# Nanobody changes against a heavy metal-responsive transcriptional regulator

The target, a heavy metal-responsive transcriptional regulator from Actinomycetota: MLIGELADRVGVPSQTIRFYERRGLLPAPARTSNGYRSYDASAAARVRFIRAGQAAGLSLVQIRSILDLRDHGQEPCAHVAQLIEEQVADVRRRIAELTALQDELDRLRERSRRLEPGDCGDADICHILSVAGSPASA

The starting nanobody, numbered sequentially along its chain: QVQLQESGGGLVQAGGSLRLSCKASGITDILRQTTWYRQAPGKERELVALIYSSGNTITVDSVKGRFTISRDNVQNTVYLEMNNLKPEDTAVYYCNALSSDADDEYWGQGTQVTVSS

This is the structural model for those sequences.
């Protein structure tokens, strides 16, 4: 099938298929006698796999490493399982960081609600954001 | 800026051993993933071994039992221990890494491994 038919079957623009080729996620396609790109059913399955990996939050580099294993006869399932475990751990860490930020912003909001005339000294830009209230600085 | 430098390649007779090193500079965290690839003349680049930030590893079947990937977190260096080398292991070996947030990919320049019969 040509690139346009492949794009229609997998629900992506032809530009996306060409992008995956440039990033090493799709092999260089066979050519027709007229020089057009020719794809088989394995190309459609491969594009669907790439899209599923992206939807799971994997980077294209991670997805390429899965495909690299499969392309050389290695079962990729242990690698995929490990990538998912690391994604879960990363999401948990991000949730903890956002929770800590939420707590800090709640504290700052309560401080802003108690603002009185003269609370900011001349040396301070704004006492609400004083360094003493920050858990970390660069 | 993260930079990867491979070393430890060279000429070795079949059955011999080499240890490749991939030293990362300019990092503040353990890399999410570090991978050894190899590319023989006229062939596509192929994945050989991979180590995660957790320390877990994957090694491809063609080198399983002969190659071992490991990491030294103090020196920010990933190793590929290659034992019982065969002529078909002859290639340029590349180190590849993924940043801790998975946003950035890095490549080394490669190191030549030549296995003579």
């Amino acid at each position: 099938m040509l690139i346009g038919e492949l794009a229609d079957r997998v629900g992506v623009p032809s530009q996306t298929i060409r992008f995956y080729e440039r990033r090493g996620l799709l092999p260089a396609p066979a050519r027709t006698s007229n020089g057009y790109r020719s794809y088989d059913a394995s190309a459609a399955a491969r594009v669907r796999f790439i899209r599923a990996g992206q939807a799971a939050g994997l980077s294209l580099v991670q997805i390429r490493s899965i495909l690299d294993l499969r392309d050389h006869g290695q079962e990729p399932c242990a690698h995929v399982a490990q990538l998912i475990e690391e994604q879960v751990a990363d999401v948990r860490r991000r949730i903890a960081e956002l929770t800590a930020l939420q707590d800090e912003l709640d504290r700052l909001r309560e401080r802003s609600r108690r603002l009185e005339p003269g609370d900011c000294g001349d040396a301070d830009i704004c006492h609400i954001l004083s360094v003493a209230g920050s858990p970390a600085s660069a | 800026q993260v930079q990867l430098q491979e070393s430890g390649g060279g000429l070795v007779q079949a059955g011999g051993s080499l240890r490749l090193s991939c030293k990362a500079s300019g990092i503040t965290d353990i890399l999410r993933q570090t991978t050894w690839y190899r590319q023989a003349p006229g062939k596509e680049r192929e994945l050989v071994a991979l180590i995660y930030s957790s320390g877990n590893t994957i090694t491809v079947d063609s080198v399983k039992g002969r190659f071992t990937i490991s990491r030294d977190n103090v020196q920010n260096t990933v190793y590929l221990e290659m034992n019982n080398l065969k002529p078909e292991d002859t290639a340029v070996y590349y180190c590849n890494a993924l940043s801790s947030d998975a946003d950035d990919e890095y490549w080394g320049q490669g190191t030549q491994v030549t296995v003579s019969s």

All structures and outcomes here are computed, and none has been confirmed by experiment.

## CDR2 and the CDR3 salt bridge

What does Ile58Asn do in the binder's CDR2, where isoleucine rests against target His79?

Prediction: It ranks about level with the parent, here the starting design, which stays. Asparagine only grazes target Leu69, Ala78 and His79, suggesting that the original packing contributes little.

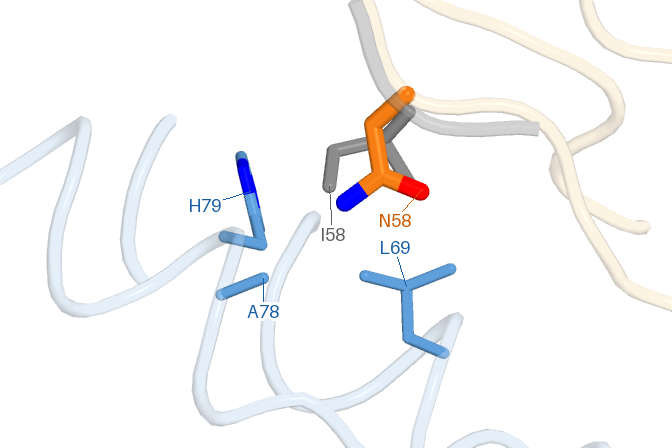
Ile58Asn beside target Leu69, Ala78 and His79, with the old side chain gray, the new one orange and target residues blue. In every panel, a dashed line is a polar contact in that particular model; the text follows the consensus of the predictions, so the two can differ.

Glu105 in CDR3 lies against target Val61 and forms a salt bridge with Arg64. How does Glu105Trp fare?

Prediction: It ranks far worse. The model cannot place the binder reliably, perhaps because a bulky, neutral ring cannot replace the charge pair.

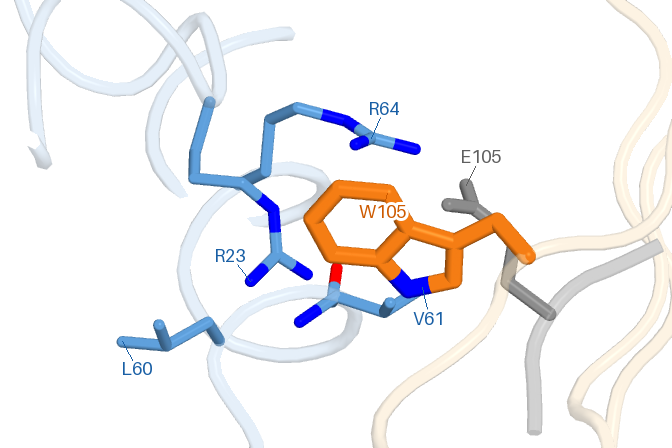
Glu105Trp, overlaid on the earlier pose, near target Arg23, Leu60, Val61 and Arg64.

Tyr52 in CDR2 hydrogen-bonds to target His79 and nestles against His79, Gln82, Leu83 and Glu86. What follows from Tyr52Phe?

Prediction: The modelled interface deteriorates. Phenylalanine keeps all four neighbors but lacks the hydroxyl, so the lost hydrogen bond is the likely cost.

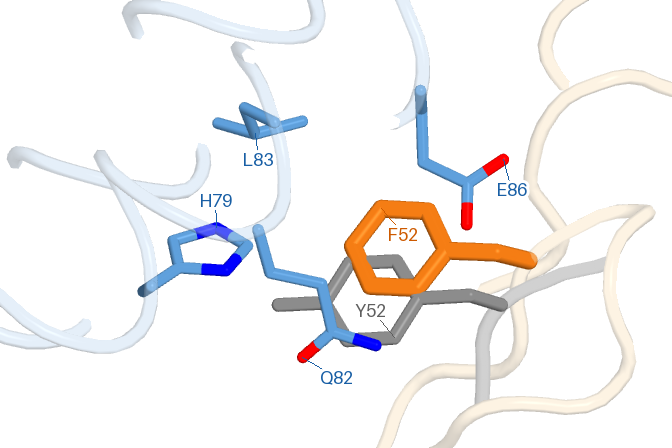
Tyr52Phe among target His79, Gln82, Leu83 and Glu86.

What about Tyr52Ile/Ser54His, replacing that tyrosine and a CDR2 serine hydrogen-bonded to target Gln82?

Prediction: The ranking hardly moves, and the parent stays. Both hydrogen bonds vanish, as does binder Arg32's salt bridge to target Asp90. Ile52 meets target Gln82 and Leu83, and His54 meets Glu86. New hydrogen bonds, from binder Gln33 to target Ser65 and the binder's Thr59 backbone to target Gln74, may compensate.

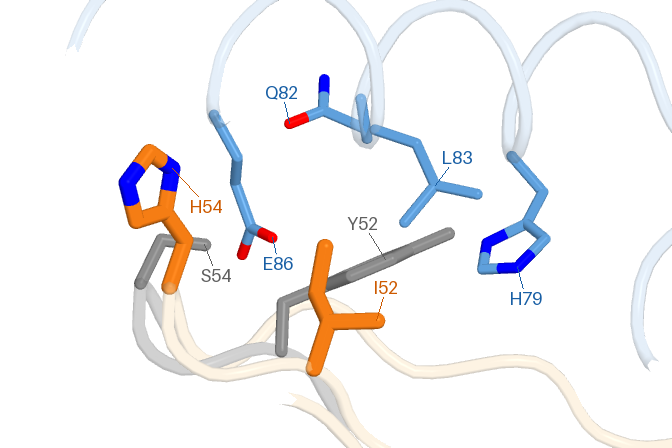
Tyr52Ile/Ser54His with target His79, Gln82, Leu83 and Glu86.

## CDR1 and the helices opposite

Gln33 in CDR1 only brushes target Gln62, Ser65, His79 and Leu83. What is the effect of Gln33Met?

Prediction: The change is computed to be favorable, and this candidate becomes the parent. Methionine settles against target Gln62, although binder Arg32 loses its salt bridge to Asp90. A flexible, nonpolar chain probably fills this space better than an amide.

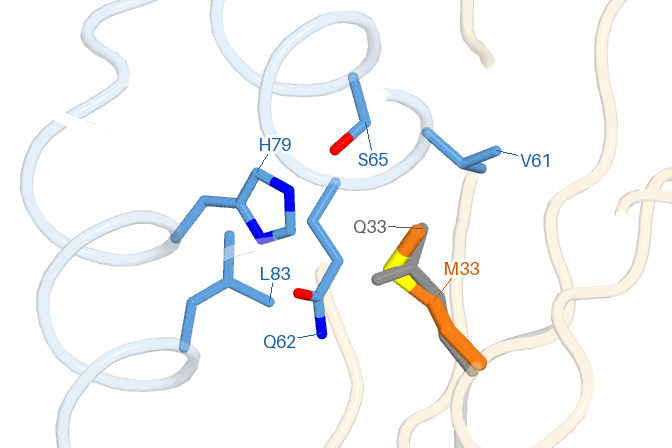
Gln33Met near target Val61, Gln62, Ser65, His79 and Leu83.

## Tyr52 and the base of CDR3

How does Tyr52Glu/Ser54Ala compare, given that Tyr52 bonds to target His79 while Ser54 now just skims Gln82 and Glu86?

Prediction: It is predicted to diminish binding sharply. Glu52 still bonds to target His79 but packs less widely and sits near the like-charged Glu86, which Ala54 grazes. Repulsion is plausible, though neither change is isolated and other contacts shift.

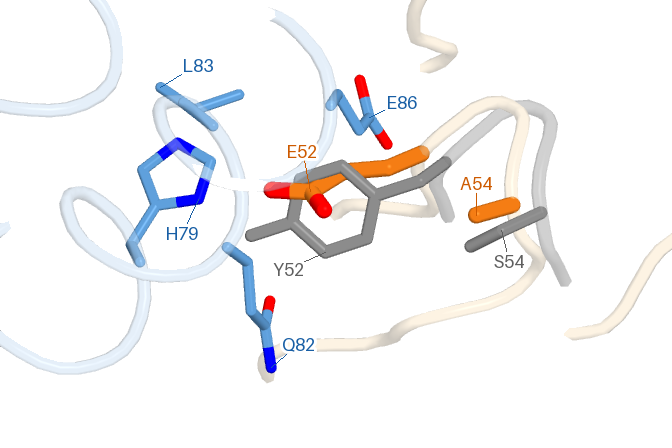
Tyr52Glu/Ser54Ala facing target His79, Gln82, Leu83 and Glu86.

Asn96, at the base of CDR3, makes glancing contact with target Val61 and Arg64. Where does Asn96Leu rank?

Prediction: Worse than the parent. Leucine remains just as peripheral, while binder Ser54 gains a hydrogen bond to target Gln82 and binder Glu105 a salt bridge to Arg23. These contacts do not explain the decline.

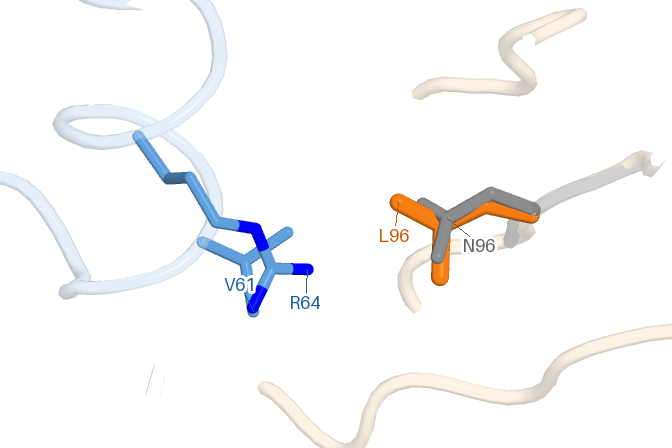
Asn96Leu beside target Val61 and Arg64.

What happens with Tyr52Phe/Asn96Ser, altering both the partner of target His79 and the asparagine near Val61 and Arg64?

Prediction: The modelled interface deteriorates badly. Phe52 packs without its hydrogen bond, and Ser96 has no lasting contact. Binder Tyr37 lets go of target Asp68, and binder Asn56 loses its bond to Gln82. The damage may come from both changes together.

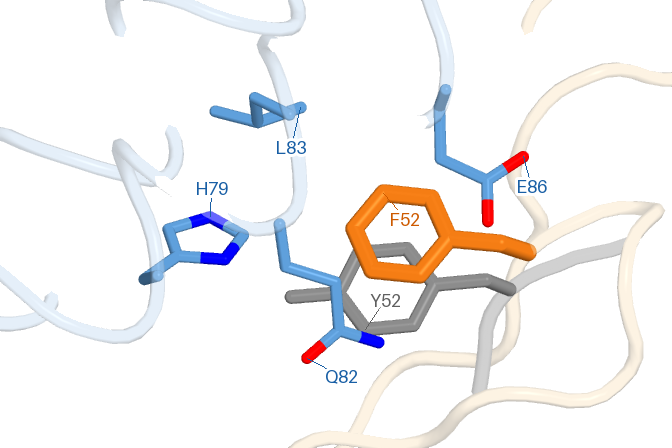
Tyr52Phe against target His79, Gln82, Leu83 and Glu86.

And Tyr52Trp, enlarging the ring that bonds to target His79 and touches Gln82, Leu83 and Glu86?

Prediction: This candidate ranks far worse. Tryptophan touches the same four residues without the hydrogen bond, and its bulk may fit poorly.

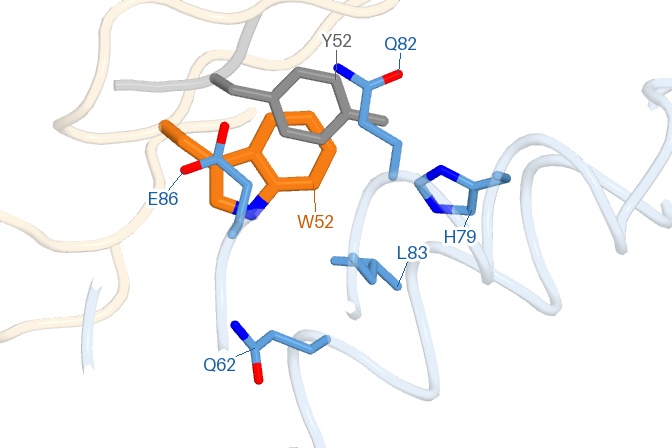
Tyr52Trp with target Gln62, His79, Gln82, Leu83 and Glu86.

## The CDR loops around the target's Ser59 and His79

Asp103 in CDR3 leans on Ser59 in a target loop. What does Asp103Ile bring?

Prediction: It is predicted to boost binding and joins Gln33Met in the new parent. Isoleucine makes no persistent target contact, so contacts offer no explanation. Removing a negative charge or altering the loop's shape might contribute.

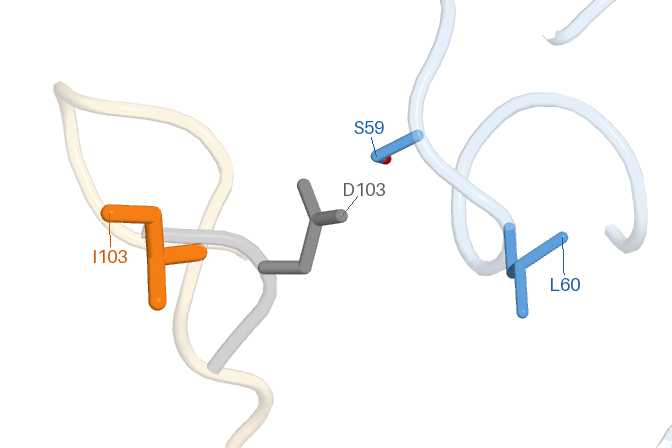
Asp103Ile near target Ser59 and Leu60.

In this parent, Tyr52 still bonds to target His79 and packs as before. How does Tyr52Phe do here?

Prediction: It again ranks worse. The packing survives and the hydrogen bond does not, pointing once more to the hydroxyl.

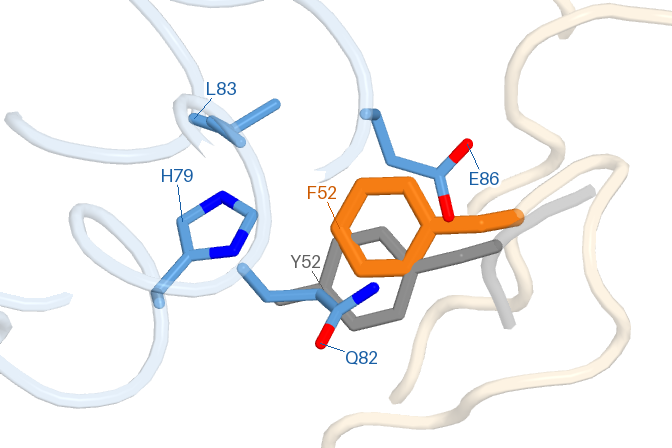
Tyr52Phe alongside target His79, Gln82, Leu83 and Glu86.

What comes of Asn96Tyr, where asparagine scarcely reaches target Val61 and Arg64?

Prediction: The change is computed to be strongly unfavorable. Tyrosine gets no firmer hold, while binder Met33 stops packing against target Gln62 and binder Glu105 against Val61. Position 96 may matter by supporting its neighbors.

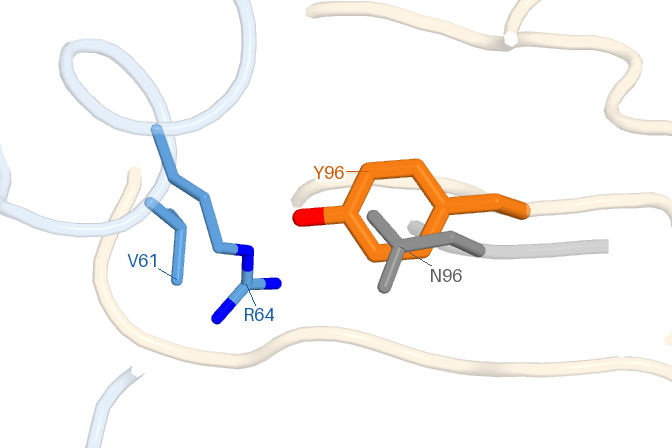
Asn96Tyr next to target Val61 and Arg64.

Arg32 in CDR1 now packs against target Asp90 and forms a salt bridge with it, while Ala102 in CDR3 grazes Ser59. How does Arg32Lys/Ala102Gly rank?

Prediction: About the same, so the parent stands. Lysine keeps the salt bridge and glycine stays marginal, suggesting that either positive side chain can serve at 32.

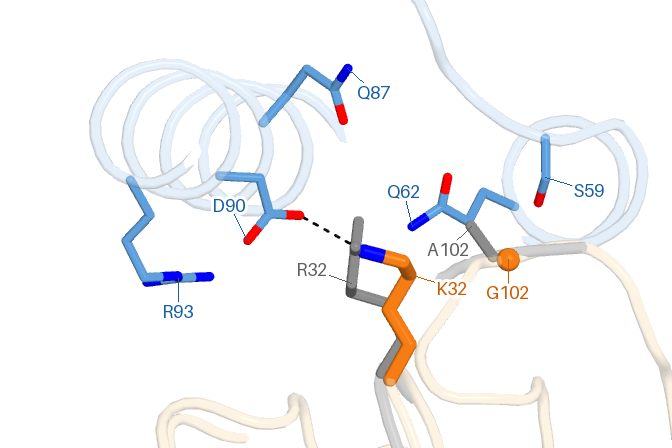
Arg32Lys/Ala102Gly with target Ser59, Gln62, Gln87, Asp90 and Arg93.

Ser54 hydrogen-bonds to target Glu86 in this parent. What does Ser54Lys do?

Prediction: The outcome is essentially unchanged, and serine stays. Lysine finds no regular partner, and binder Asp61 stops packing against target Gln74. The serine's bond therefore seems dispensable.

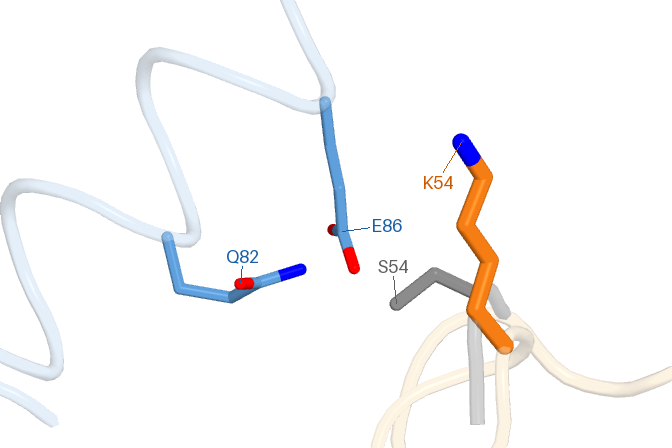
Ser54Lys near target Gln82 and Glu86.

What of Arg32Tyr/Ala102Ile, exchanging the salt-bridge partner of target Asp90 and the alanine beside Ser59?

Prediction: The pair is predicted to diminish binding greatly. Tyr32 hardly reaches Asp90 and Ile102 has no stable contact, though binder Glu105 gains a salt bridge to target Arg23. Losing the charge at 32 may hurt, but the parent with Gln33Met improved without that bridge, and isoleucine could share the blame.

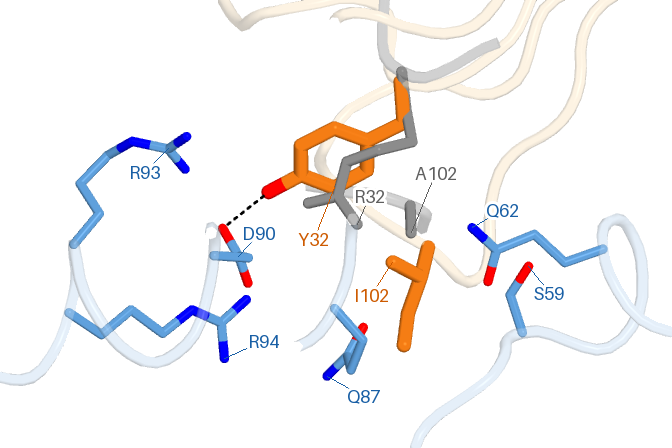
Arg32Tyr/Ala102Ile with target Ser59, Gln62, Gln87, Asp90, Arg93 and Arg94.

In CDR3, Leu98 lies against target Val61 and Gln62, and Glu105 touches Val61 while pairing with Arg64. How does Leu98Ile/Glu105Asp fare?

Prediction: It ranks worse. Both replacements keep those contacts, while binder Met33 shifts from target Gln62 to His79, and binder Ala102 engages Ser59 and Gln62. Exact side-chain shape may matter, but the contacts give no clear cause.

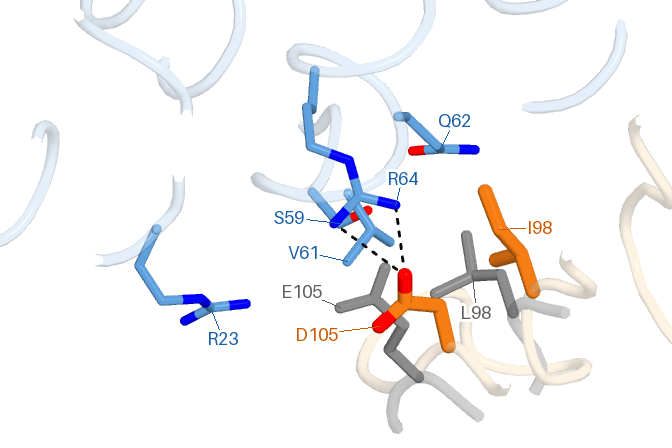
Leu98Ile/Glu105Asp beside target Arg23, Ser59, Val61, Gln62 and Arg64.

What follows from Ser53Asn/Glu105Pro, changing a CDR2 serine that skirts target Glu86 and the glutamate paired with Arg64?

Prediction: The pair is computed to be highly unfavorable. No trustworthy binding pose emerges. Proline removes the charge and constrains the backbone, making it the likelier cause, although Ser53Asn is untested alone.

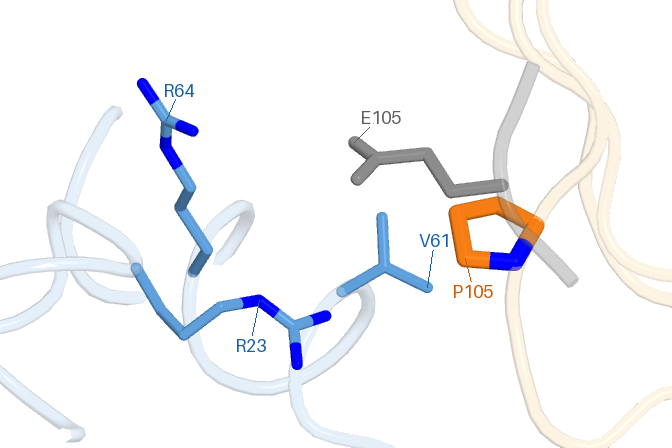
Glu105Pro near target Arg23, Val61 and Arg64.

Ile58 rests on target His79, and Ala102 makes only slight contact with Ser59. What is the effect of Ile58Leu/Ala102Lys?

Prediction: The modelled interface improves, and both changes are kept. Leu58 spans target Leu69 and His79, while Lys102 hydrogen-bonds to the target's Gly57 backbone and to Gln87. Broader packing and longer polar reach could each help, but their shares cannot be separated.

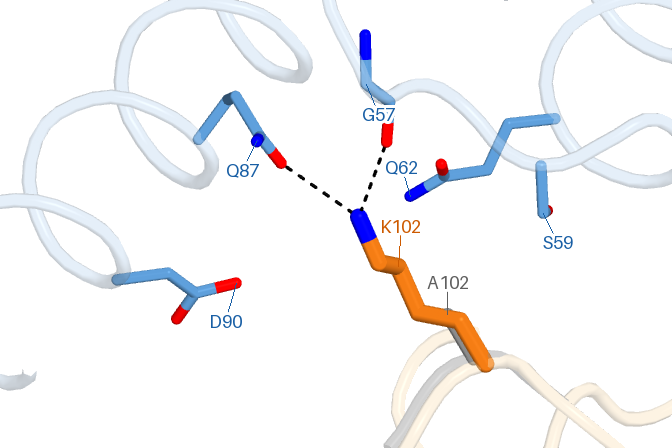
Ala102Lys among target Gly57, Ser59, Gln62, Gln87 and Asp90.

## What the target wants from a binder

The best design carries Gln33Met/Ile58Leu/Ala102Lys/Asp103Ile and ranks far better than the start, with a confidently modelled interface.

Its sequence: QVQLQESGGGLVQAGGSLRLSCKASGITDILRMTTWYRQAPGKERELVALIYSSGNTLTVDSVKGRFTISRDNVQNTVYLEMNNLKPEDTAVYYCNALSSDKIDEYWGQGTQVTVSS

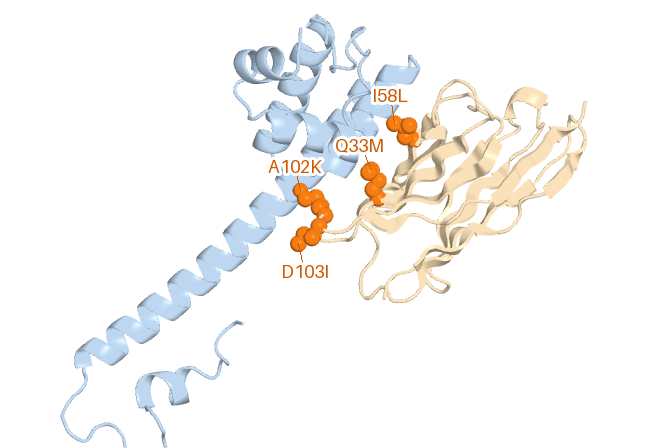
The whole final complex, with the target pale blue, the binder pale orange and the changed side chains as orange spheres.

The predictions favor tyrosine at binder position 52, combining a hydrogen bond to target His79 with broad packing, and glutamate at 105 opposite target Arg64. They also favor methionine at 33 against target Gln62, leucine at 98 against Val61 and Gln62, and probably a positive charge at 32 facing Asp90. Leu58 and Lys102 are favored as a pair, and isoleucine outranks aspartate at 103 without any steady contact.

The framework carries part of the modelled interface, though it was never varied: binder Tyr37 bonds to target Asp68, binder Leu47 covers Ser65, Asp68 and Leu69, and binder Asp61 bonds to Gln74. Binder position 54 appears tolerant.

The predictions argue against phenylalanine or tryptophan at 52, and probably against an acid there near target Glu86, although isoleucine was tolerated alongside His54. They also discourage replacing binder Glu105 or Asn96: every candidate that did so ranks worse, even though Asn96 hardly meets the target.